# Reading an antibody interface with a DUF1918 protein

The target is a DUF1918 domain-containing protein from Streptomyces.

Target sequence: MGQLIAVDRGDGTGCYYAVDTTTRQAVGEVIPSDVHRGHYRAGVYHPSRGVMFVKVSGSSESLVDLTQAGTENFTTVQEALAAISRNRPR

Starting antibody Fv, numbered sequentially along each chain: VH: QVQLVQSGAEVKKPGASVKVSCKASGYKFLGSAMHWVRQAPGQGLEWMGRIIINDGGTKYAPRLQDRVTMTRDTSTSTVYMELSSLRSEDTAVYYCARVFVRGSEVLFVWGQGTTVTVSS VL: DVVMTQSPLSLPVTLGQPASISCKSSQSLVNILGENLLNWFQQRPGQSPRRLIYKASNRFSGVPDRFSGSGSGTDFTLKISRVEAEDVGVYYCMQTLQTPFTFGQGTRLEIK

Folding the sequences together gives this model.
């Protein structure tokens, strides 16, 4: 679909929306980890499951509920955006 | 649950510096920034800046940018705000405030405040 | 800087009656997603500020439903449907669209 860009949520959390530049809709969130410094979670908006997080296991990715393990793998906002793009529902 | 405990009151002379600490406890939430806001006696709130806990990234109010420094010590869960070249108008209560995410909930918690008095 | 202007600055209210506080910004607070980045805080006497509303109309967890926020663009309103004694304090709006984040002057709510 369209490219994703990071847009500051504006609520002071340091989180970003992942915004589709074509539709101008938020399709996910990039959330900095409080626990793993320099790491991010990639949150994907799922139409029926709510906010789901990309879990990396070896070379594969899956969507899981909020968790403290396996979802803090991304070391840049751009890596987290790419993960959201790869895991968009459709 | 989450508590922010700030360092005690300070009395300083003009030209000195002050460093206020803000220690977080009960911490198990996603996403976090620490903001600093001050309130002069009988006045409203003034935003000073914020630090992102994850990477230490800062943004400061332009009015204070040349005099304020915010840092964090991740090993002690403590954030520091240092204000240099103090003036009498810097007399205020200084608050830290933590903004963080827990699931879909955004939590905003304030410290108890630290009184800084600047007088000759 | 975005200038935030509150009115009234002093608001005496009879217990049990509604209260309404206006906040106006010098420029639109709407982000690329169409969200209004306007927040409301309450500061009770002698206490730290307490969060009430984010994104113009969303109550924080634990905030009573007698508090509601509305408005868009440059004009925003905080309403208290039935003022209680515990509502005494100063109310601030704050914009988080751009740094520096800025506050309104505050509205002091008092019981008549």
């Amino acid at each position: 679909m369209g490219q994703l860009i990071a847009v500051d949520r504006g609520d002071g959390t340091g989180c970003y929306y992942a915004v589709d530049t074509t539709t101008r809709q938020a399709v996910g969130e990039v959330i900095p980890s409080d626990v793993h410094r320099g790491h991010y979670r990639a949150g994907v908006y799922h139409p029926s499951r709510g906010v789901m997080f990309v879990k990396v296991s070896g070379s594969s990715e899956s969507l899981v509920d909020l968790t403290q393990a396996g979802t803090e793998n991304f070391t840049t906002v751009q890596e987290a955006l790419a993960a959201i793009s790869r895991n968009r529902p459709r | 649950q989450v508590q922010l405990v700030q360092s005690g009151a300070e009395v300083k002379k003009p030209g000195a510096s002050v460093k206020v600490s803000c220690k977080a406890s009960g911490y198990k939430f996603l996403g976090s920034a620490m903001h600093w806001v001050r309130q002069a006696p009988g006045q409203g709130l003034e935003w000073m800046g914020r630090i992102i806990i994850n990477d230490g990234g800062t943004k400061y109010a332009p009015r204070l940018q040349d005099r304020v420094t915010m840092t964090r010590d991740t090993s002690t869960s403590t954030v520091y705000m240092e204000l240099s070249s103090l003036r009498s108008e810097d007399t205020a209560v200084y608050y830290c405030a933590r903004v963080f995410v827990r699931g879909s909930e955004v939590l905003f918690v304030w410290g108890q405040g630290t009184t800084v008095t600047v007088s000759s | 800087d975005v200038v935030m202007t509150q009115s009234p600055l002093s608001l005496p209210v009879t217990l049990g009656q509604p209260a309404s506080i206006s906040c106006k910004s010098s420029q639109s607070l709407v982000n690329i997603l169409g969200e209004n980045l306007l927040n409301w805080f309450q500061q009770r006497p002698g206490q730290s500020p307490r969060r009430l509303i984010y994104k113009a109309s969303n109550r924080f967890s634990g905030v009573p439903d007698r508090f509601s926020g509305s408005g868009s663009g440059t004009d925003f309103t905080l309403k208290i449907s039935r003022v209680e004694a515990e509502d005494v304090g100063v109310y601030y709006c704050m914009q988080t669209l751009q740094t520096p984040f800025t506050f309104g002057q505050g509205t002091r709510l008092e019981i008549k």

Every structure and outcome here is predicted, and none rests on measured binding.

## The heavy-chain loops and light-chain CDR3

The first variant changes heavy-chain valine 101 to arginine, and predicted binding is improved. Like the valine, this CDR3 arginine rests against target Thr13, but it adds a salt bridge to target Glu29, which probably outweighs the nearby positive charge of target Arg9. The pose also shifts, bringing light-chain Leu33 against target Gln25. This variant becomes the baseline, the design on which further mutations are made and judged.

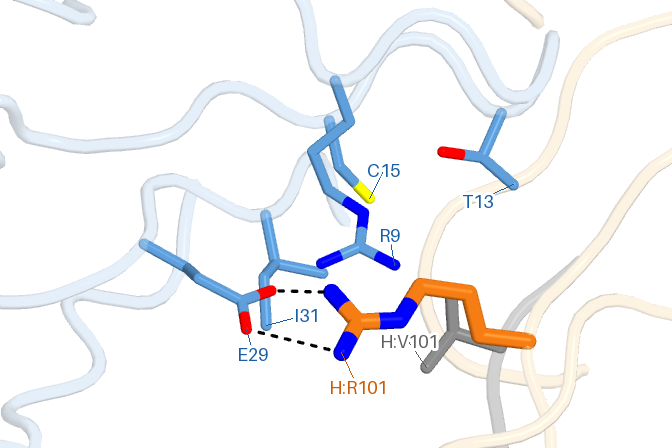
Heavy-chain valine 101 (gray) to arginine (orange), with target Arg9, Thr13 and Glu29 in blue. In every panel, a dashed line is a polar contact in that particular model; some don't hold up in repeat predictions, and the text doesn't count them.

Mutating heavy-chain phenylalanine 29 to leucine together with heavy-chain isoleucine 52 to aspartate reduces predicted binding. Position 29 loses its backbone hydrogen bond to target Asp34, and position 52 loses its faint contact with target Thr13 and Gly14. Either loss could be responsible.

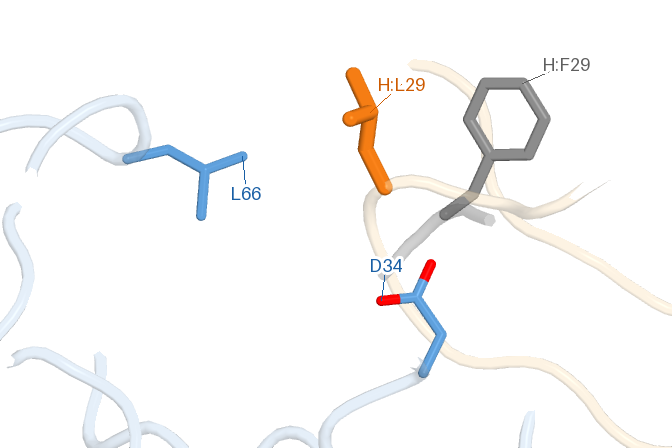
Heavy-chain phenylalanine 29 to leucine, with target Asp34 and Leu66.

Light-chain phenylalanine 101 to tyrosine, in CDR3, is favored by the calculation and joins the baseline. The old ring grazes target Gly12, and the new one grazes target Asp8. A hydroxyl may suit this polar neighborhood, though such slight contacts explain little.

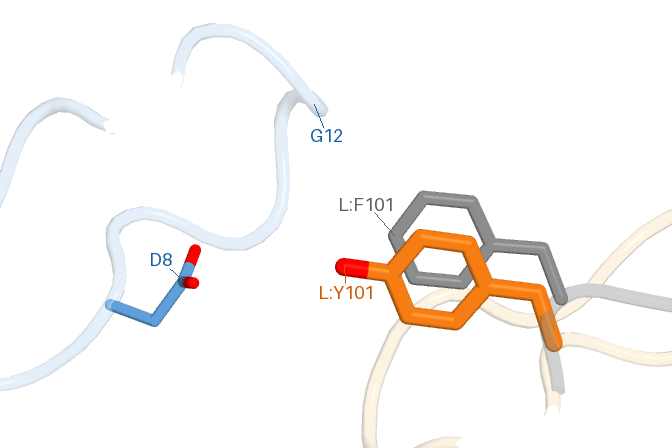
Light-chain phenylalanine 101 to tyrosine, with target Asp8 and Gly12.

## CDR1 of each chain

With heavy-chain histidine 35 to glutamine and light-chain leucine 37 to tryptophan, the modelled interface deteriorates sharply. His35 lies against target Gly12 and hydrogen-bonds to its backbone, while Leu37 skims target Arg9 and Gly10. The variant cannot be placed reliably on the target, and either a lost bond or crowding by tryptophan might be the cause.

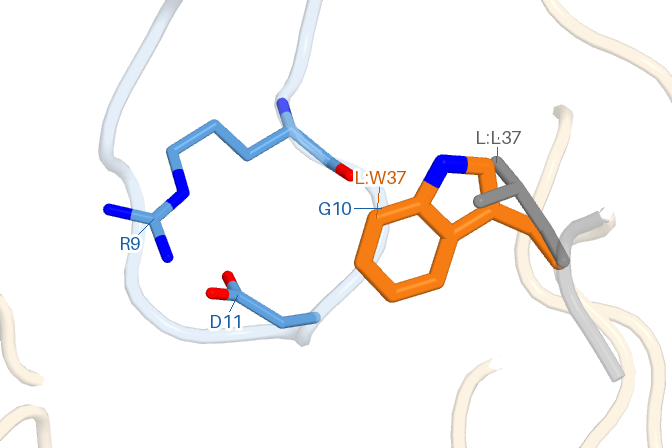
Light-chain leucine 37 to tryptophan, with target Arg9, Gly10 and Asp11.

Heavy-chain phenylalanine 29 to arginine leaves predicted binding essentially unchanged. A marginal contact with target Asp34 in the current baseline becomes a backbone hydrogen bond, but the new charge forms no salt bridge. Phenylalanine stays.

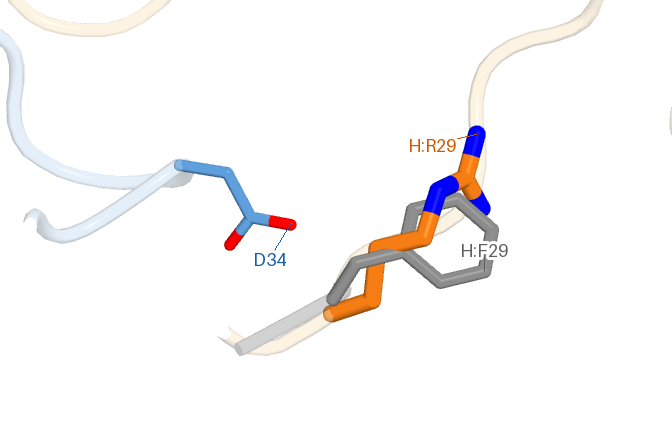
Heavy-chain phenylalanine 29 to arginine, with target Asp34.

Changing light-chain leucine 33 to aspartate makes predicted binding much weaker. Leucine nestles against the target's strand residues Tyr17, Val19, Gln25 and Ala26, whereas aspartate yields no dependable complex. Burying a carboxylate on this largely nonpolar patch probably strips away its water with little in return.

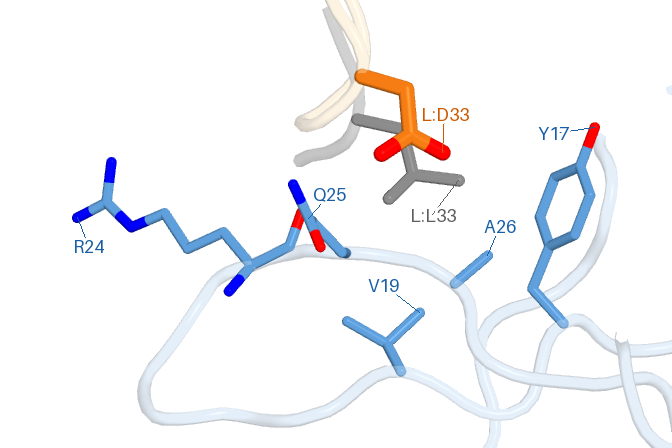
Light-chain leucine 33 to aspartate, overlaid on the earlier pose, with target Tyr17, Val19, Gln25 and Ala26.

## Around target Gly12 and Pro32

Heavy-chain valine 99 to histidine, in CDR3, is disfavored by the calculation. Valine contacts target Gly12; histidine also reaches target Asp11 and Thr13 and hydrogen-bonds to the Asp11 backbone. However, heavy-chain His35 loses its hold on Gly12, and heavy-chain Leu30 leaves target Ile31. The larger residue seems to displace interactions worth more than those it adds.

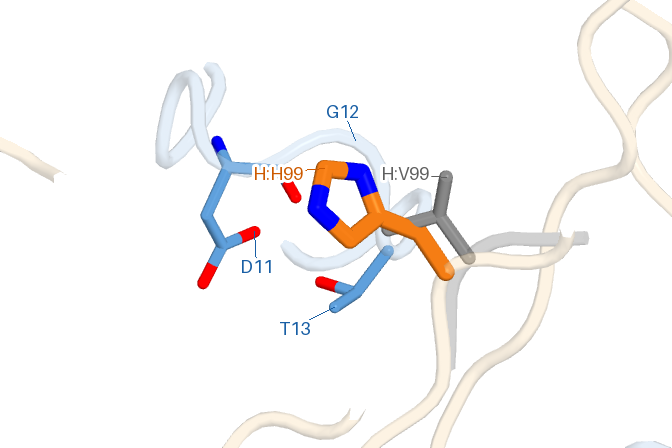
Heavy-chain valine 99 to histidine, with target Asp11, Gly12 and Thr13.

The next variant changes heavy-chain aspartate 55 to glutamine, in CDR2, and the modelled interface improves. Glutamine keeps the hydrogen bond to target Tyr40, settles against target Pro32 and Gly38, and pairs its backbone with that of Gly38. A longer, neutral side chain apparently fits better here. Its neighbors adjust too: heavy-chain Ile52 meets Pro32, while heavy-chain Asn54 trades Pro32 for target Asp34. Gln55 is carried forward.

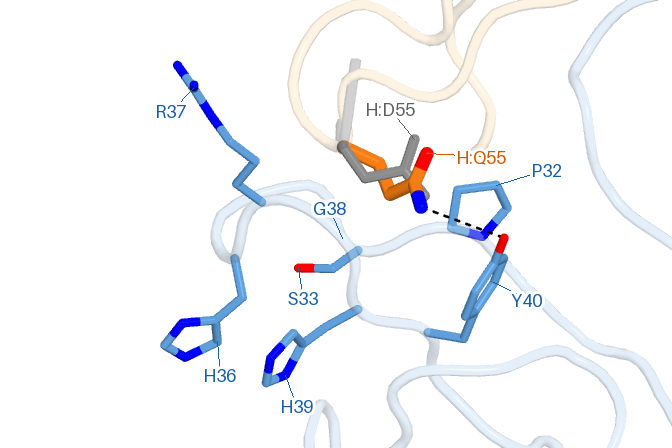
Heavy-chain aspartate 55 to glutamine, with target Pro32, Gly38 and Tyr40 and the old binder overlaid on the new pose.

Trimming heavy-chain alanine 33 to glycine makes little difference to predicted binding. Contact with target Thr13 fades, but heavy-chain Ser32 gains a backbone hydrogen bond to that residue, and heavy-chain Leu30 and Ile52 gain packing. These changes may cancel, and the baseline keeps alanine.

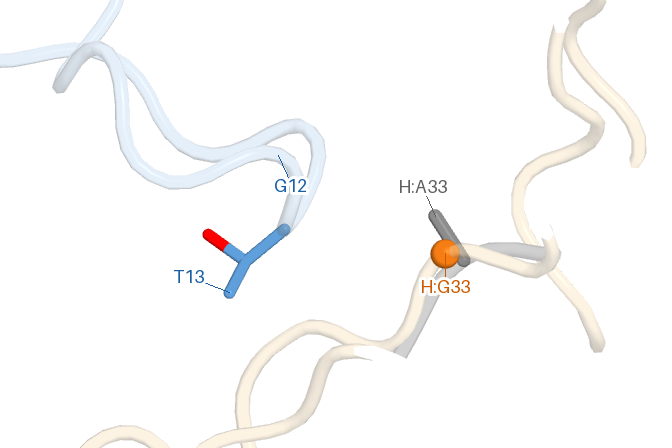
Heavy-chain alanine 33 to glycine, with target Gly12 and Thr13.

For heavy-chain glycine 31 to threonine, predicted binding is about the same. Glycine only brushes the target, whereas threonine leans on target Ile31 and hydrogen-bonds to the backbone of target Pro32. Perhaps offsetting this, heavy-chain Gln55 loses its bond to target Tyr40 and heavy-chain Arg101 parts from target Cys15. The mutation is not kept.

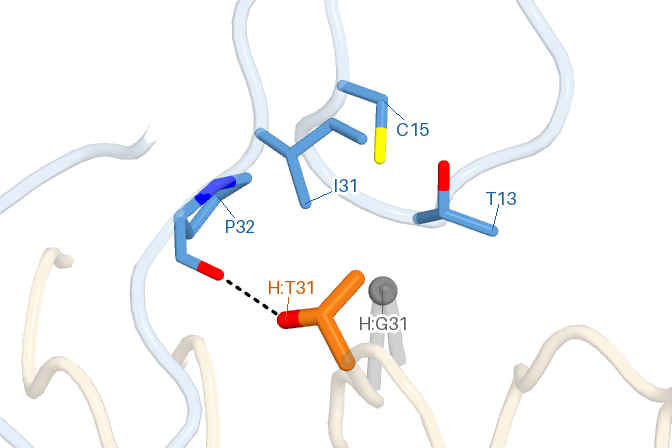
Heavy-chain glycine 31 to threonine, with target Ile31 and Pro32.

Heavy-chain glutamine 55 to serine gives weaker predicted binding. The contacts with target Pro32, Gly38 and Tyr40 disappear, leaving only a glancing touch on target Arg37. Serine is polar too, but is probably too short to span this site.

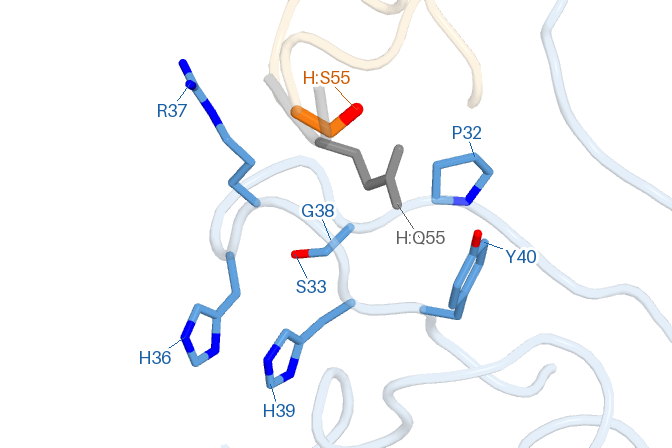
Heavy-chain glutamine 55 to serine, with target Pro32, Arg37, Gly38 and Tyr40.

Pairing heavy-chain glutamine 55 to serine with light-chain valine 30 to glutamine is strongly disfavored by the calculation. Serine again gives up the hydrogen bonds of Gln55. The larger drop than with serine alone implicates light-chain position 30, although neither residue there holds a lasting target contact. The contacts leave this unexplained; valine may help shape its own loop.

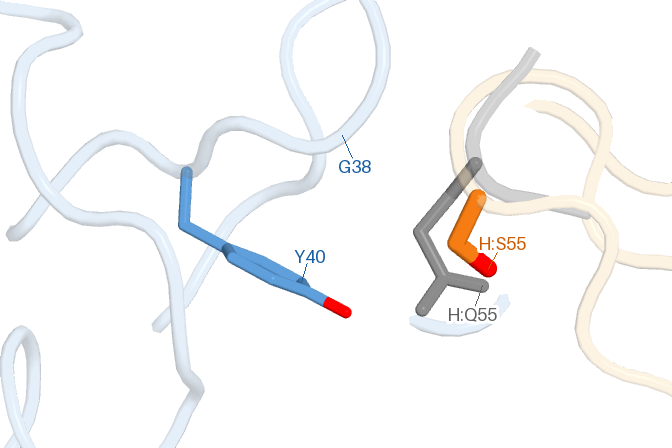
Heavy-chain glutamine 55 to serine, with target Gly38 and Tyr40 and the old binder overlaid on the new pose.

After mutation of heavy-chain leucine 30 to tyrosine, predicted binding is effectively unchanged. Both side chains meet target Leu66, and the ring extends to target Ile31 without evident benefit. Leucine remains.

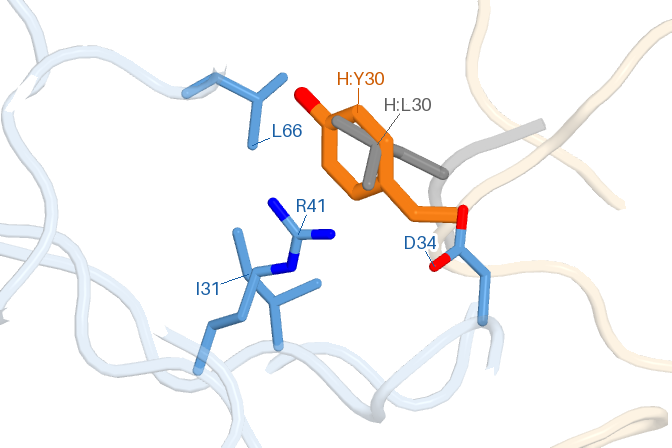
Heavy-chain leucine 30 to tyrosine, with target Ile31 and Leu66.

## The target loops and the strand face around Tyr17

Combining heavy-chain glycine 31 to lysine with light-chain tyrosine 101 to arginine makes predicted binding stronger. Both old residues make only faint contact. Lys31 now forms a salt bridge with target Asp34, and light-chain Arg101 hydrogen-bonds to the backbone of target Gly10. Among other adjustments, heavy-chain Lys59 gains a salt bridge to target Asp8, while heavy-chain Leu30 leaves target Leu66. Better charge pairing is a plausible reason, but neither mutation can be credited alone. Both enter the baseline.

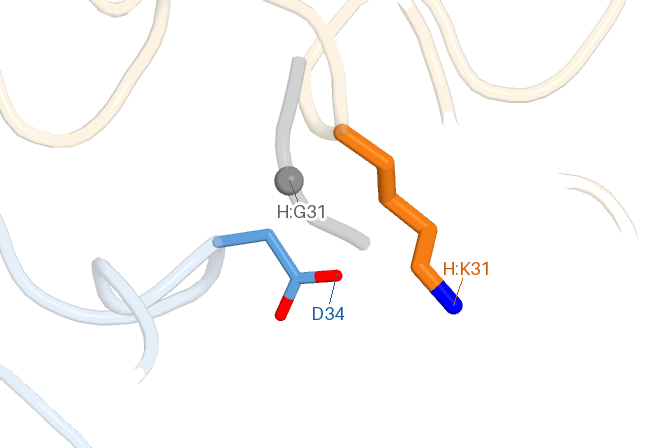
Heavy-chain glycine 31 to lysine, with target Asp34 and the old binder overlaid on the new pose.

Heavy-chain histidine 35 to serine greatly reduces predicted binding. Histidine supplies both packing and a hydrogen bond at target Gly12, and without it no convincing binding mode emerges. Glycine offers only backbone to grip, and serine probably cannot reach it.

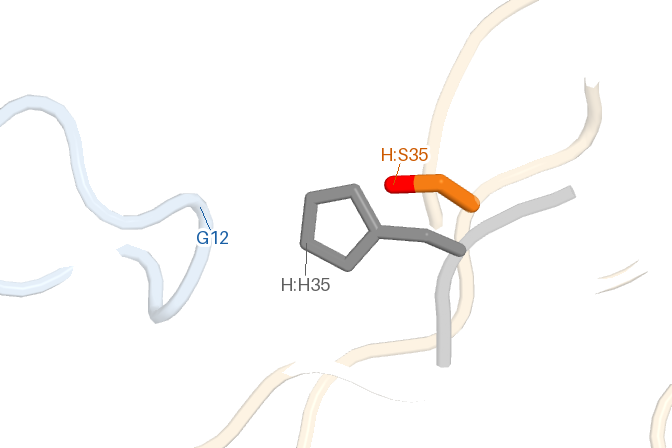
Heavy-chain histidine 35 to serine, with target Gly12.

With light-chain lysine 55 to isoleucine, in CDR2, predicted binding is far weaker. A slight contact with target Tyr17 vanishes, as does the hydrogen bond from heavy-chain Asn54 to the backbone of target Ser33. These modest losses do not readily account for so large an effect.

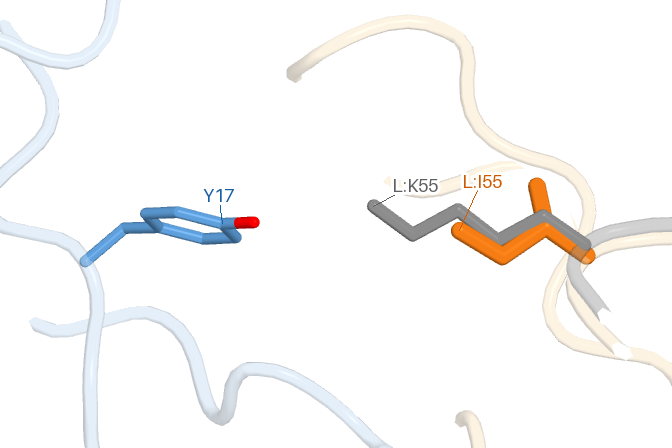
Light-chain lysine 55 to isoleucine, with target Tyr17.

Mutating heavy-chain valine 99 to glutamine makes the modelled interface deteriorate severely. Valine fits against target Gly12 and Thr13, while the variant's placement is uncertain. Together with the histidine result, this suggests a tight space that suits a compact, nonpolar side chain.

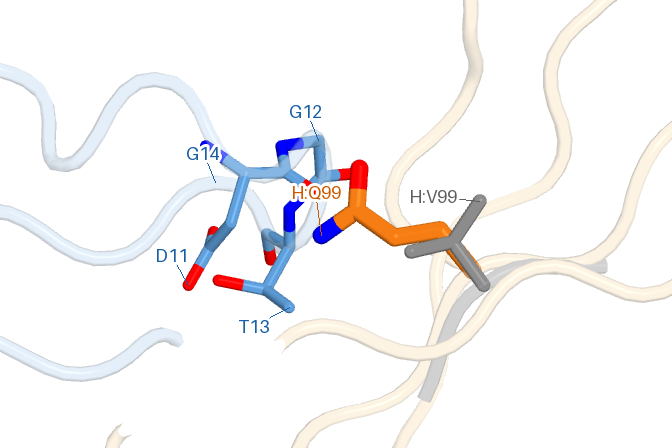
Heavy-chain valine 99 to glutamine, overlaid on the earlier pose, with target Gly12 and Thr13.

Light-chain leucine 33 to phenylalanine plus light-chain leucine 37 to threonine is heavily disfavored by the calculation. In the baseline, Leu33 covers the patch around target Tyr17 and Val19, and Leu37 borders target Arg9 and Gly10. The variant gives no trustworthy structure to compare. Shape may matter at position 33 as well as hydrophobicity, but threonine could equally be responsible.

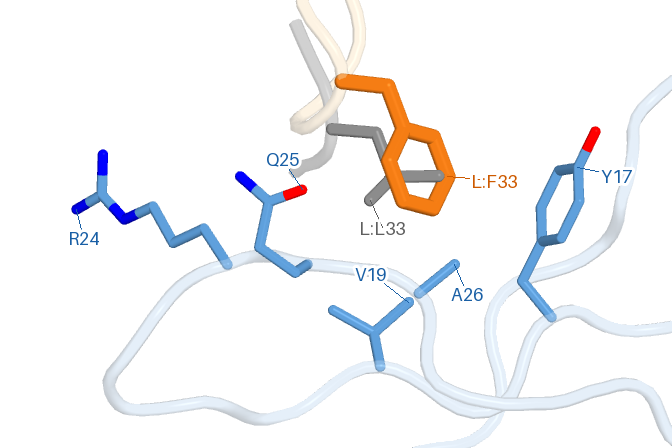
Light-chain leucine 33 to phenylalanine, with target Tyr17, Val19, Gln25 and Ala26.

## The whole interface

The highest-ranked design differs from the start by heavy-chain Lys31, Gln55 and Arg101 and light-chain Arg101. Its predicted binding is much stronger than the starting design's, and its interface is modelled with confidence.

Final sequence: VH: QVQLVQSGAEVKKPGASVKVSCKASGYKFLKSAMHWVRQAPGQGLEWMGRIIINQGGTKYAPRLQDRVTMTRDTSTSTVYMELSSLRSEDTAVYYCARVFRRGSEVLFVWGQGTTVTVSS VL: DVVMTQSPLSLPVTLGQPASISCKSSQSLVNILGENLLNWFQQRPGQSPRRLIYKASNRFSGVPDRFSGSGSGTDFTLKISRVEAEDVGVYYCMQTLQTPRTFGQGTRLEIK

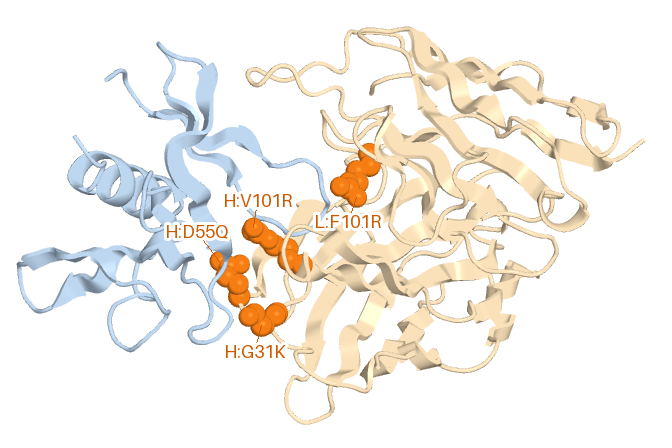
The final complex, with the target pale blue, the binder pale orange and side chains that differ from the start as orange spheres.

The predictions favor a binder that grips the target's glycine-rich loop, from Gly10 to Gly14, with histidine at heavy-chain 35 and a compact valine at heavy-chain 99. They favor leucine at light-chain 33 on the nonpolar strand face, and a long, neutral glutamine at heavy-chain 55 beside target Pro32, Gly38 and Tyr40. Positive side chains do well where they find partners: heavy-chain Arg101 at target Glu29 and, tested only together, heavy-chain Lys31 at target Asp34 and light-chain Arg101 at the backbone of target Gly10.

The calculations argue against serine at heavy-chain 35 or 55, larger polar residues at heavy-chain 99 and a negative charge at light-chain 33. They also favor keeping light-chain Val30 and Lys55, even though these make little or no direct contact with the target.